Engineer: Binding here means displacing water from strand backbone, nonpolar side chains and nearby charges, and offering each something in return. The target is a NIF system FeS cluster assembly NifU N-terminal domain-containing protein, possibly just one domain of it, and the binder is a nanobody.

Target sequence: MNDFAKLFEFEDLGQVLVMLDRGDDGPEVRLYFKPDGLGVCSVACSNFPGDEDEQWDHAEKGFATVDSQGVHSIVAKAMKVVPASLG

Starting nanobody: QVQLVESGGGLVQAGGSLRLSCAASGFSLSSFNPYWYRQAPGKEREWVAAIKSDNGNTRYADSVKGRFTISRDNAKNTVYLQMNSLKPEDTAVYYCNVEYKDPDILTFEYWGQGTQVTVSA

Structure prediction before any mutation:
Amino acid sequence: MNDFAKLFEFEDLGQVLVMLDRGDDGPEVRLYFKPDGLGVCSVACSNFPGDEDEQWDHAEKGFATVDSQGVHSIVAKAMKVVPASLG
Amino acid sequence: QVQLVESGGGLVQAGGSLRLSCAASGFSLSSFNPYWYRQAPGKEREWVAAIKSDNGNTRYADSVKGRFTISRDNAKNTVYLQMNSLKPEDTAVYYCNVEYKDPDILTFEYWGQGTQVTVSA
């Protein structure tokens, strides 16, 4: 049995929840975060190659290998799409 | 400060109207696809309306078709939901959501904090 969620905490970003789930375009790894002044936002990696089984294998591997450094990098990128004030 | 702020909610009698606004600051809405969702007490969040950024086409949940209208004003960096012929079952917290699909691999989704709409019988 595999976990479907991982929780990370950062001094600069707060809490980030990573979930393995089924999205509109197939399996996805989705990161939830809450910037100041917004509700809970997210960024997802999806559209993995192959058939449904291969897509789930990719998503499960991605979720299994996610770590603190990778999570921080992805959420910091997501903050650039929504320009933050000085922080 | 970066914000998505819903406003325009409140208490209204059945048959009345409200206009919700979702004002963005600190970033431009022009490339995002705006959505409205709502969540009634004890229920899951449900989609209400969408407007596509590329062609402006609108779509609505069946429960609101003909009564609600989504629109946007990019010069004011704001999305609107005009709600007419309100019913008690429209009572919910309404959320503004904007989505940007990175052509490479990522989908970005940002949510406001919500505004309460209460429709009394």
């Amino acid at each position: 049995m595999n976990d479907f969620a991982k929780l990370f905490e950062f001094e600069d970003l707060g809490q980030v929840l990573v979930m393995l789930d089924r999205g509109d375009d197939g399996p996805e790894v989705r990161l939830y975060f809450k910037p100041d002044g917004l509700g809970v936002c997210s960024v997802a990696c999806s559209n993995f190659p192959g058939d449904e089984d291969e897509q789930w294998d990719h998503a499960e591997k991605g979720f299994a290998t996610v770590d603190s450094q990778g999570v921080h990098s992805i959420v910091a990128k997501a903050m650039k799409v929504v320009p933050a004030s000085l922080g | 400060q970066v914000q998505l702020v819903e406003s325009g909610g409140g208490l209204v009698q059945a048959g009345g109207s409200l206009r919700l606004s979702c004002a963005a600051s600190g970033f431009s809405l022009s490339s995002f696809n705006p959505y409205w969702y709502r969540q009634a007490p004890g229920k899951e969040r449900e989609w209400v309306a969408a407007i596509k950024s590329d062609n402006g086409n609108t779509r609505y949940a069946d429960s609101v078709k003909g009564r609600f209208t989504i629109s946007r004003d990019n010069a004011k960096n704001t999305v609107y939901l005009q709600m007419n012929s309100l019913k008690p079952e429209d009572t919910a917290v309404y959320y503004c959501n904007v989505e940007y699909k990175d052509p490479d691999i990522l989908t970005f989704e940002y949510w406001g904090q919500g505004t309460q709409v209460t429709v009394s019988a």

Numbering runs sequentially along each chain, without an antibody scheme. How do the two meet?

Analyst: All structures and outcomes here are model predictions, untested by experiment. The binder's CDR3 runs alongside a target strand, with backbone hydrogen bonds from Thr107, Glu109 and framework Trp111 to the target's Ala44, Ser42 and Gly39. Between them, binder Leu106, Phe108 and Tyr110 cover nonpolar surface.

Engineer: Each variant is compared with the incumbent, the best design so far. What does E109S in CDR3 do?

Analyst: It ranks far worse. Besides its backbone pairing, binder Glu109 forms a salt bridge with target Arg30 and a further hydrogen bond to Ser42. With serine, the complex cannot be placed reliably, which suggests that this design leans on the carboxylate.

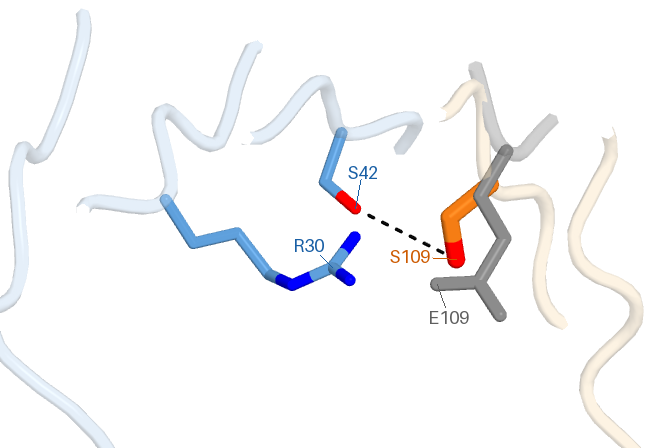
E109S near target Arg30 and Ser42, with the old side chain gray, the new one orange and target residues blue. Here and below, any dashes link polar atoms that lie close in one sampled model; a bond that most other predictions lack is treated as absent in the text.

Engineer: And G26L, in CDR1?

Analyst: That is a large predicted loss. Binder Gly26 has no consistent target contact, yet leucine leaves the binding mode uncertain. Contacts don't explain this, though glycine allows backbone angles that the loop may need.

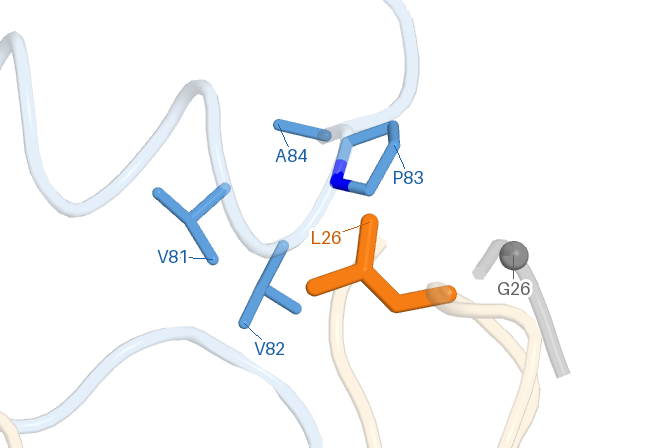
G26L overlaid on the earlier pose, with target Val81, Val82, Pro83 and Ala84.

Engineer: What about T107S in CDR3?

Analyst: Predicted binding is weaker. Binder Thr107 pairs with target Ala44 through its backbone, as serine could in principle, but no dependable arrangement emerges. Threonine's branched side chain favors an extended strand, so it may help hold that backbone in position.

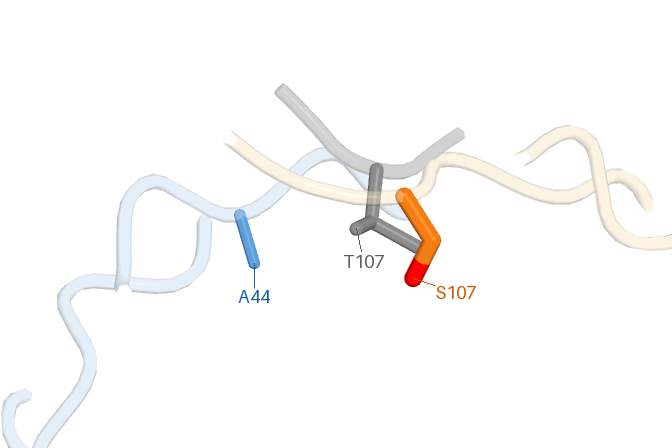
T107S superimposed on the earlier pose, beside target Ala44.

Engineer: How does F32Y in CDR1 fare?

Analyst: The modelled interface deteriorates sharply. Binder Phe32 only grazes target Val81, and with tyrosine the docking becomes unclear. The hydroxyl might disturb the loop, but so light a contact explains little.

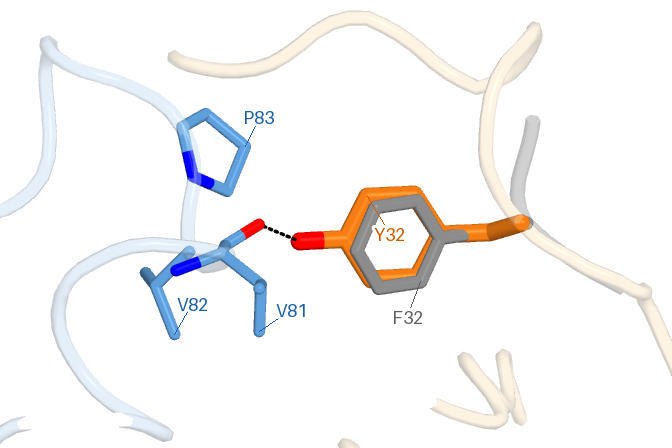
F32Y with target Val81, Val82 and Pro83.

Engineer: Suppose K101M and Y110R come together in CDR3.

Analyst: The pair is far inferior by the score, and yields no trustworthy structure. In the incumbent, binder Lys101 forms a salt bridge with target Asp25, while Tyr110 lies against Phe33 and Cys41 and hydrogen-bonds to the backbone of Ala78. The variant removes both a charge pair and an aromatic ring, so the blame can't be divided.

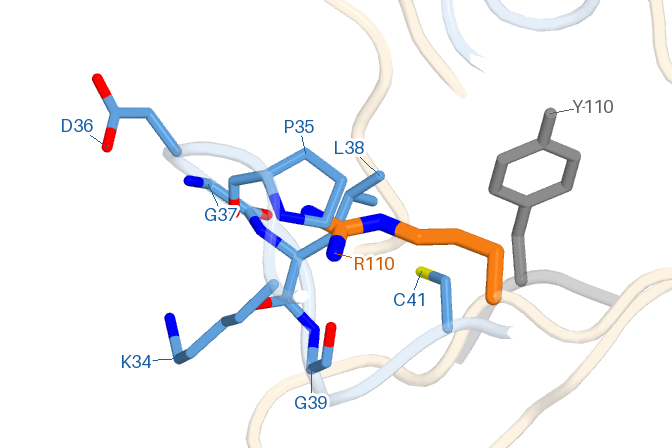
Y110R laid onto the earlier pose, near target Lys34 through Gly39 and Cys41.

Engineer: What happens with F108R in CDR3?

Analyst: It ranks much worse. Binder Phe108 nestles against target Val43, Ala78 and Val81, whereas the arginine variant finds no convincing fit. Those nonpolar side chains probably cannot repay the cost of stripping water from a charge.

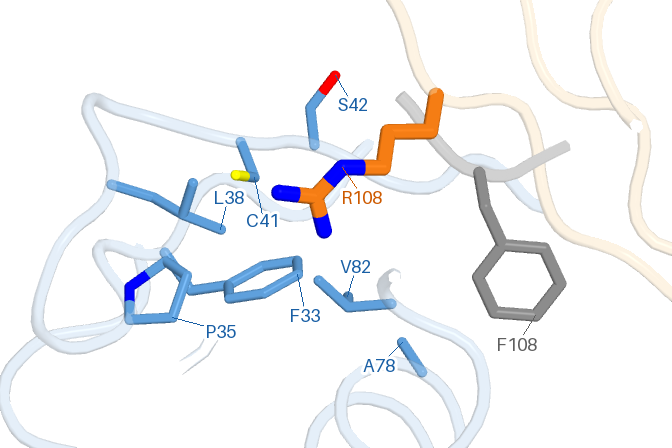
F108R among target residues including Phe33, Cys41, Ala78 and Val82.

Engineer: And Y110N by itself?

Analyst: Predicted binding is much weaker, and the orientation is unresolved. Asparagine can donate a hydrogen bond, but it likely lacks the area and reach with which binder Tyr110 covers target Phe33 and Cys41 while bonding to Ala78.

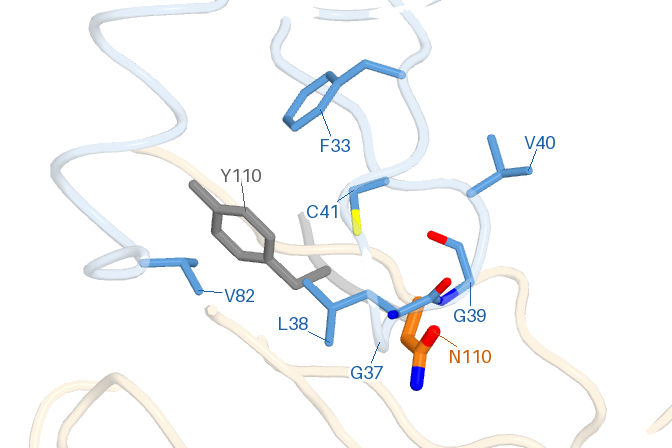
Y110N overlaid on the earlier pose, with target residues including Phe33, Cys41 and Val82.

Engineer: What does I105S in CDR3 bring?

Analyst: A predicted gain, and it becomes the incumbent. Binder Ile105 just brushes target Ala44, Cys45 and Ser46, and so does serine, so no new contact accounts for it. A small polar residue may suit this edge of the interface better than a greasy one with little to cover.

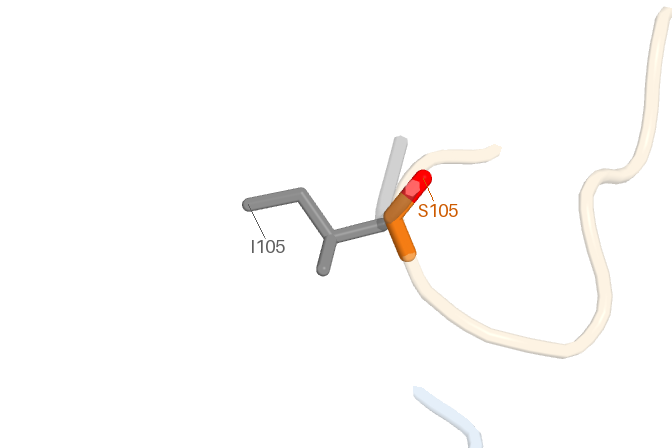
I105S, with no target residue near enough to be drawn.

Engineer: With Ser105 in place, how is E109I?

Analyst: It is far inferior by the score, with no well-defined complex. Isoleucine suits strands, but it cannot reproduce binder Glu109's salt bridge with target Arg30. Putting hydrocarbon beside Arg30 and Ser42 plausibly adds to the cost.

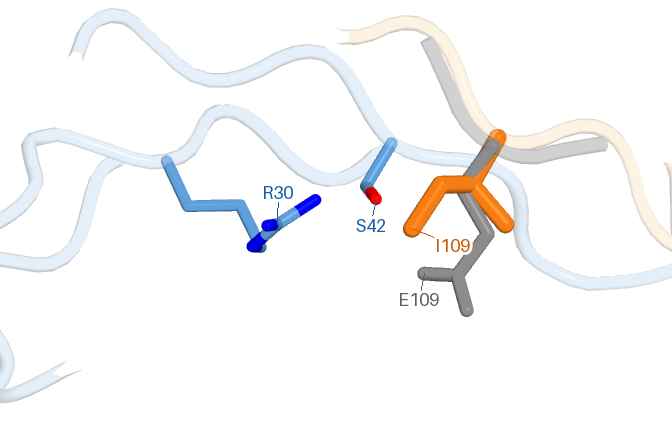
E109I beside target Arg30 and Ser42.

Engineer: What about Y110S?

Analyst: The modelled interface deteriorates badly. Here binder Tyr110 rests against target Cys41 and bonds to the Ala78 backbone, while serine leaves the placement in doubt. A hydroxyl is apparently little use without the ring that carries it out to its partner.

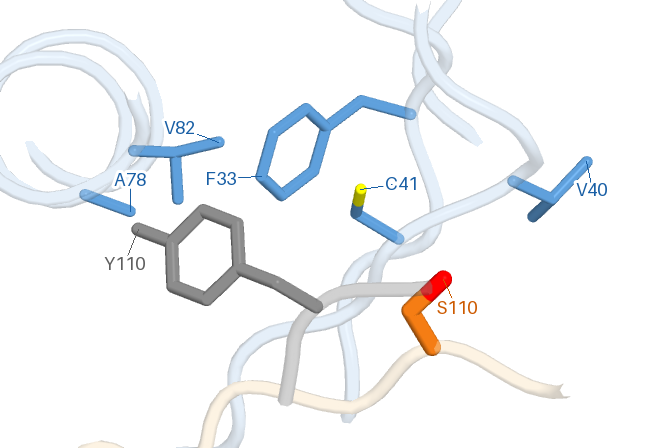
Y110S with target Phe33, Val40, Cys41, Ala78 and Val82.

Engineer: How does G26L do alongside Y100Q in CDR3?

Analyst: Together they give a large predicted loss and no settled binding mode. In this incumbent, binder Gly26 skims target Val82, and Tyr100 has no persistent contact. G26L alone was already costly in the starting design, so this says little about Gln100.

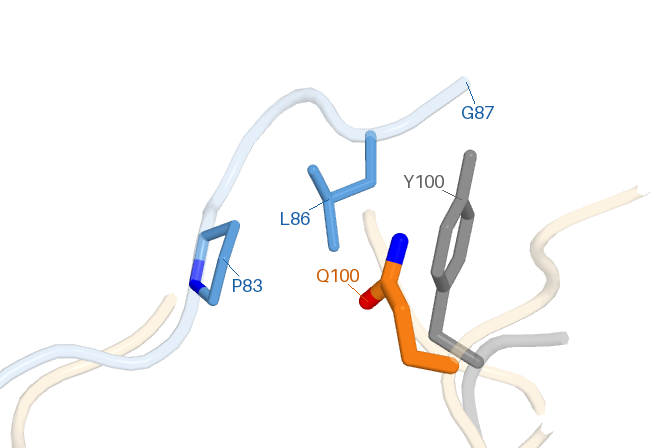
Y100Q superimposed on the earlier pose, near target Pro83, Leu86 and Gly87.

Engineer: And S105V?

Analyst: It ranks worse. Valine fails to keep even the light touch that binder Ser105 has with target Ala44, Cys45 and Ser46. Serine now outranks both valine and isoleucine, which hints that branched, nonpolar side chains are a poor fit here.

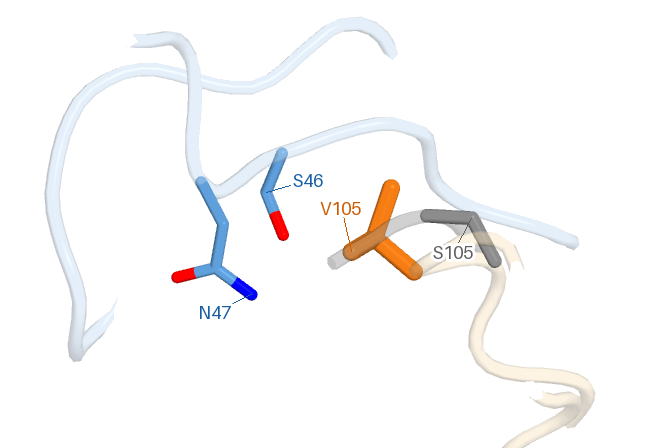
S105V near target Ser46 and Asn47.

Engineer: What does S28D do in CDR1?

Analyst: The ranking is essentially unchanged, so the incumbent stays. Binder Ser28 has marginal contact with target Ala84, and aspartate has no lasting contact at all. That touch seems dispensable.

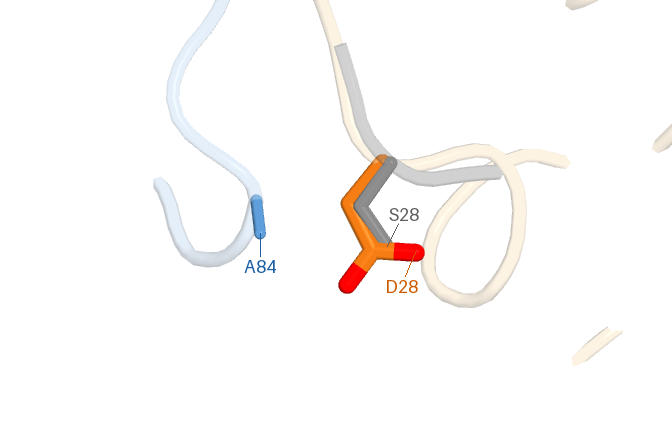
S28D beside target Ala84.

Engineer: What about S28P combined with E109S?

Analyst: The modelled interface improves, and both mutations are carried forward. Binder Pro28 gives up the faint contact with target Ala84, which binder Tyr100 now leans against. Ser109 keeps the backbone bond with target Ser42 but loses the additional bond to it and the Arg30 salt bridge. A backbone bond between binder Gly112 and target Gly39 also goes.

E109S alone was a large predicted loss, so the salt bridge appears to matter in some settings and not others. Proline may stiffen CDR1 helpfully, but it is never tested alone, and Ser105 also distinguishes this background from the start. Neither mutation can take the credit.

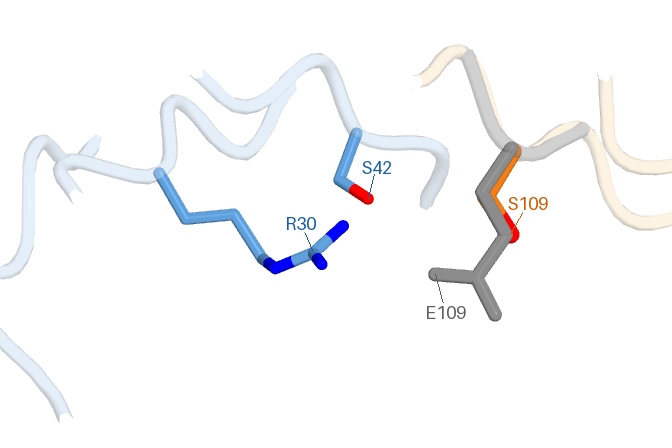
E109S in the variant with S28P, shown with target Arg30 and Ser42.

Engineer: How does L106E in CDR3 compare?

Analyst: Predicted binding is far weaker. Binder Leu106 covers target Val43 and Cys45, but glutamate retains only Val43, and binder Tyr100 loses its contact with target Ala84. A carboxylate is probably a poor replacement for leucine on this nonpolar patch.

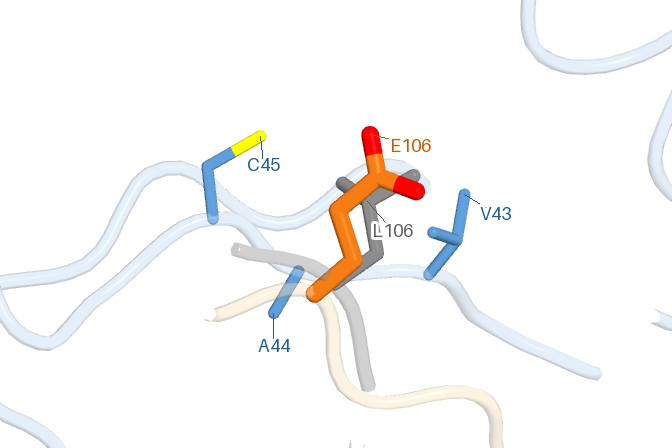
L106E with target Val43, Ala44 and Cys45.

Engineer: And Y110K?

Analyst: It ranks far worse, without a credible docked structure. Binder Tyr110 now contacts target Phe33, Cys41 and Ala78, still bonding to the Ala78 backbone. Lysine has length but is flexible and charged. Like the other replacements here, it lacks the ring, which likely supplies the fit.

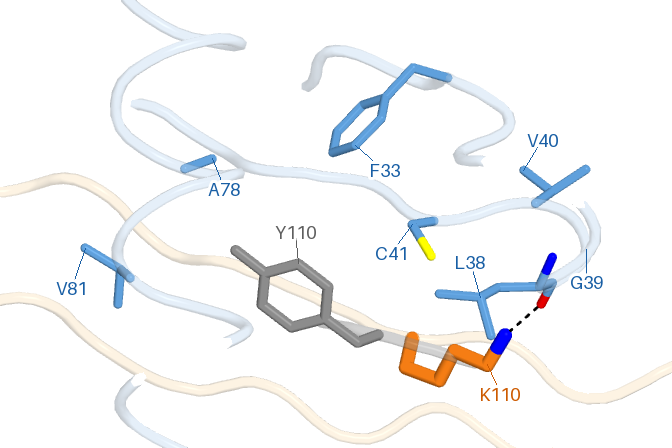
Y110K among target residues including Phe33, Cys41, Ala78 and Val81.

Engineer: What does F108Y do?

Analyst: It is superior by the score and becomes the incumbent. Binder Tyr108 sits against target Val43 and Ala78, just as phenylalanine does. Unlike arginine, it preserves an uncharged aromatic ring. No new hydrogen bond appears, so the contacts leave the gain unexplained.

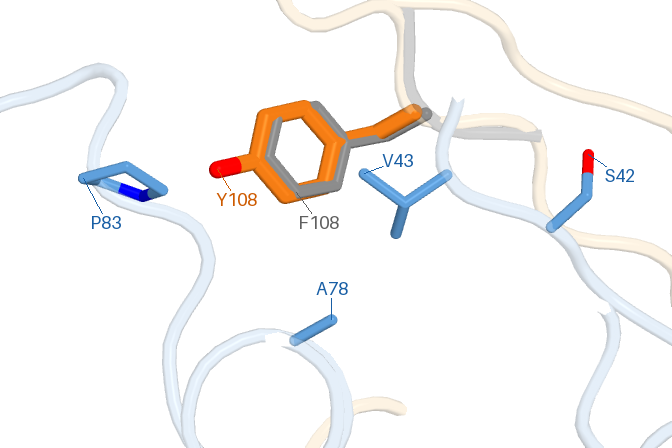
F108Y with target Ser42, Val43, Ala78 and Pro83.

Engineer: Which design comes out best overall?

Analyst: The one carrying S28P, I105S, F108Y and E109S. It ranks far better than the start, though its predicted interface is only moderately confident.

Final nanobody: QVQLVESGGGLVQAGGSLRLSCAASGFPLSSFNPYWYRQAPGKEREWVAAIKSDNGNTRYADSVKGRFTISRDNAKNTVYLQMNSLKPEDTAVYYCNVEYKDPDSLTYSYWGQGTQVTVSA

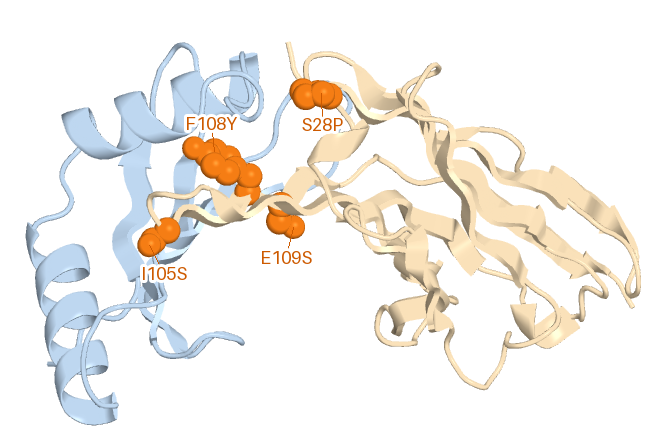
The whole final complex, with the target pale blue, the binder pale orange and side chains that differ from the start as orange spheres.

Engineer: So what does this target want from a binder?

Analyst: The predictions favor an extended segment whose backbone, at binder positions 107, 109 and 111, pairs with target Ala44, Ser42 and Gly39, with threonine preferred to serine at 107. Along it they favor leucine at 106 over target Val43 and Cys45, an aromatic ring at 108, preferably tyrosine, against Val43 and Ala78, and tyrosine at 110 reaching Cys41 and the Ala78 backbone.

Around that core, binder Lys101 pairs with target Asp25, Tyr100 meets Ala84, framework Val2 bonds to the Met79 backbone, and Leu4 and Gln113 contact Leu38, though none is tested alone. Serine is preferred at binder position 105. Position 109 depends on context: glutamate is favored with Ser28, while serine succeeds in the design with Pro28 and Ser105.

The predictions argue against charges at binder positions 106, 108 and 110, small polar residues at 110, isoleucine at 109 and branched nonpolar residues at 105. They also favor keeping Gly26 and Phe32 in CDR1, however little those residues touch the target.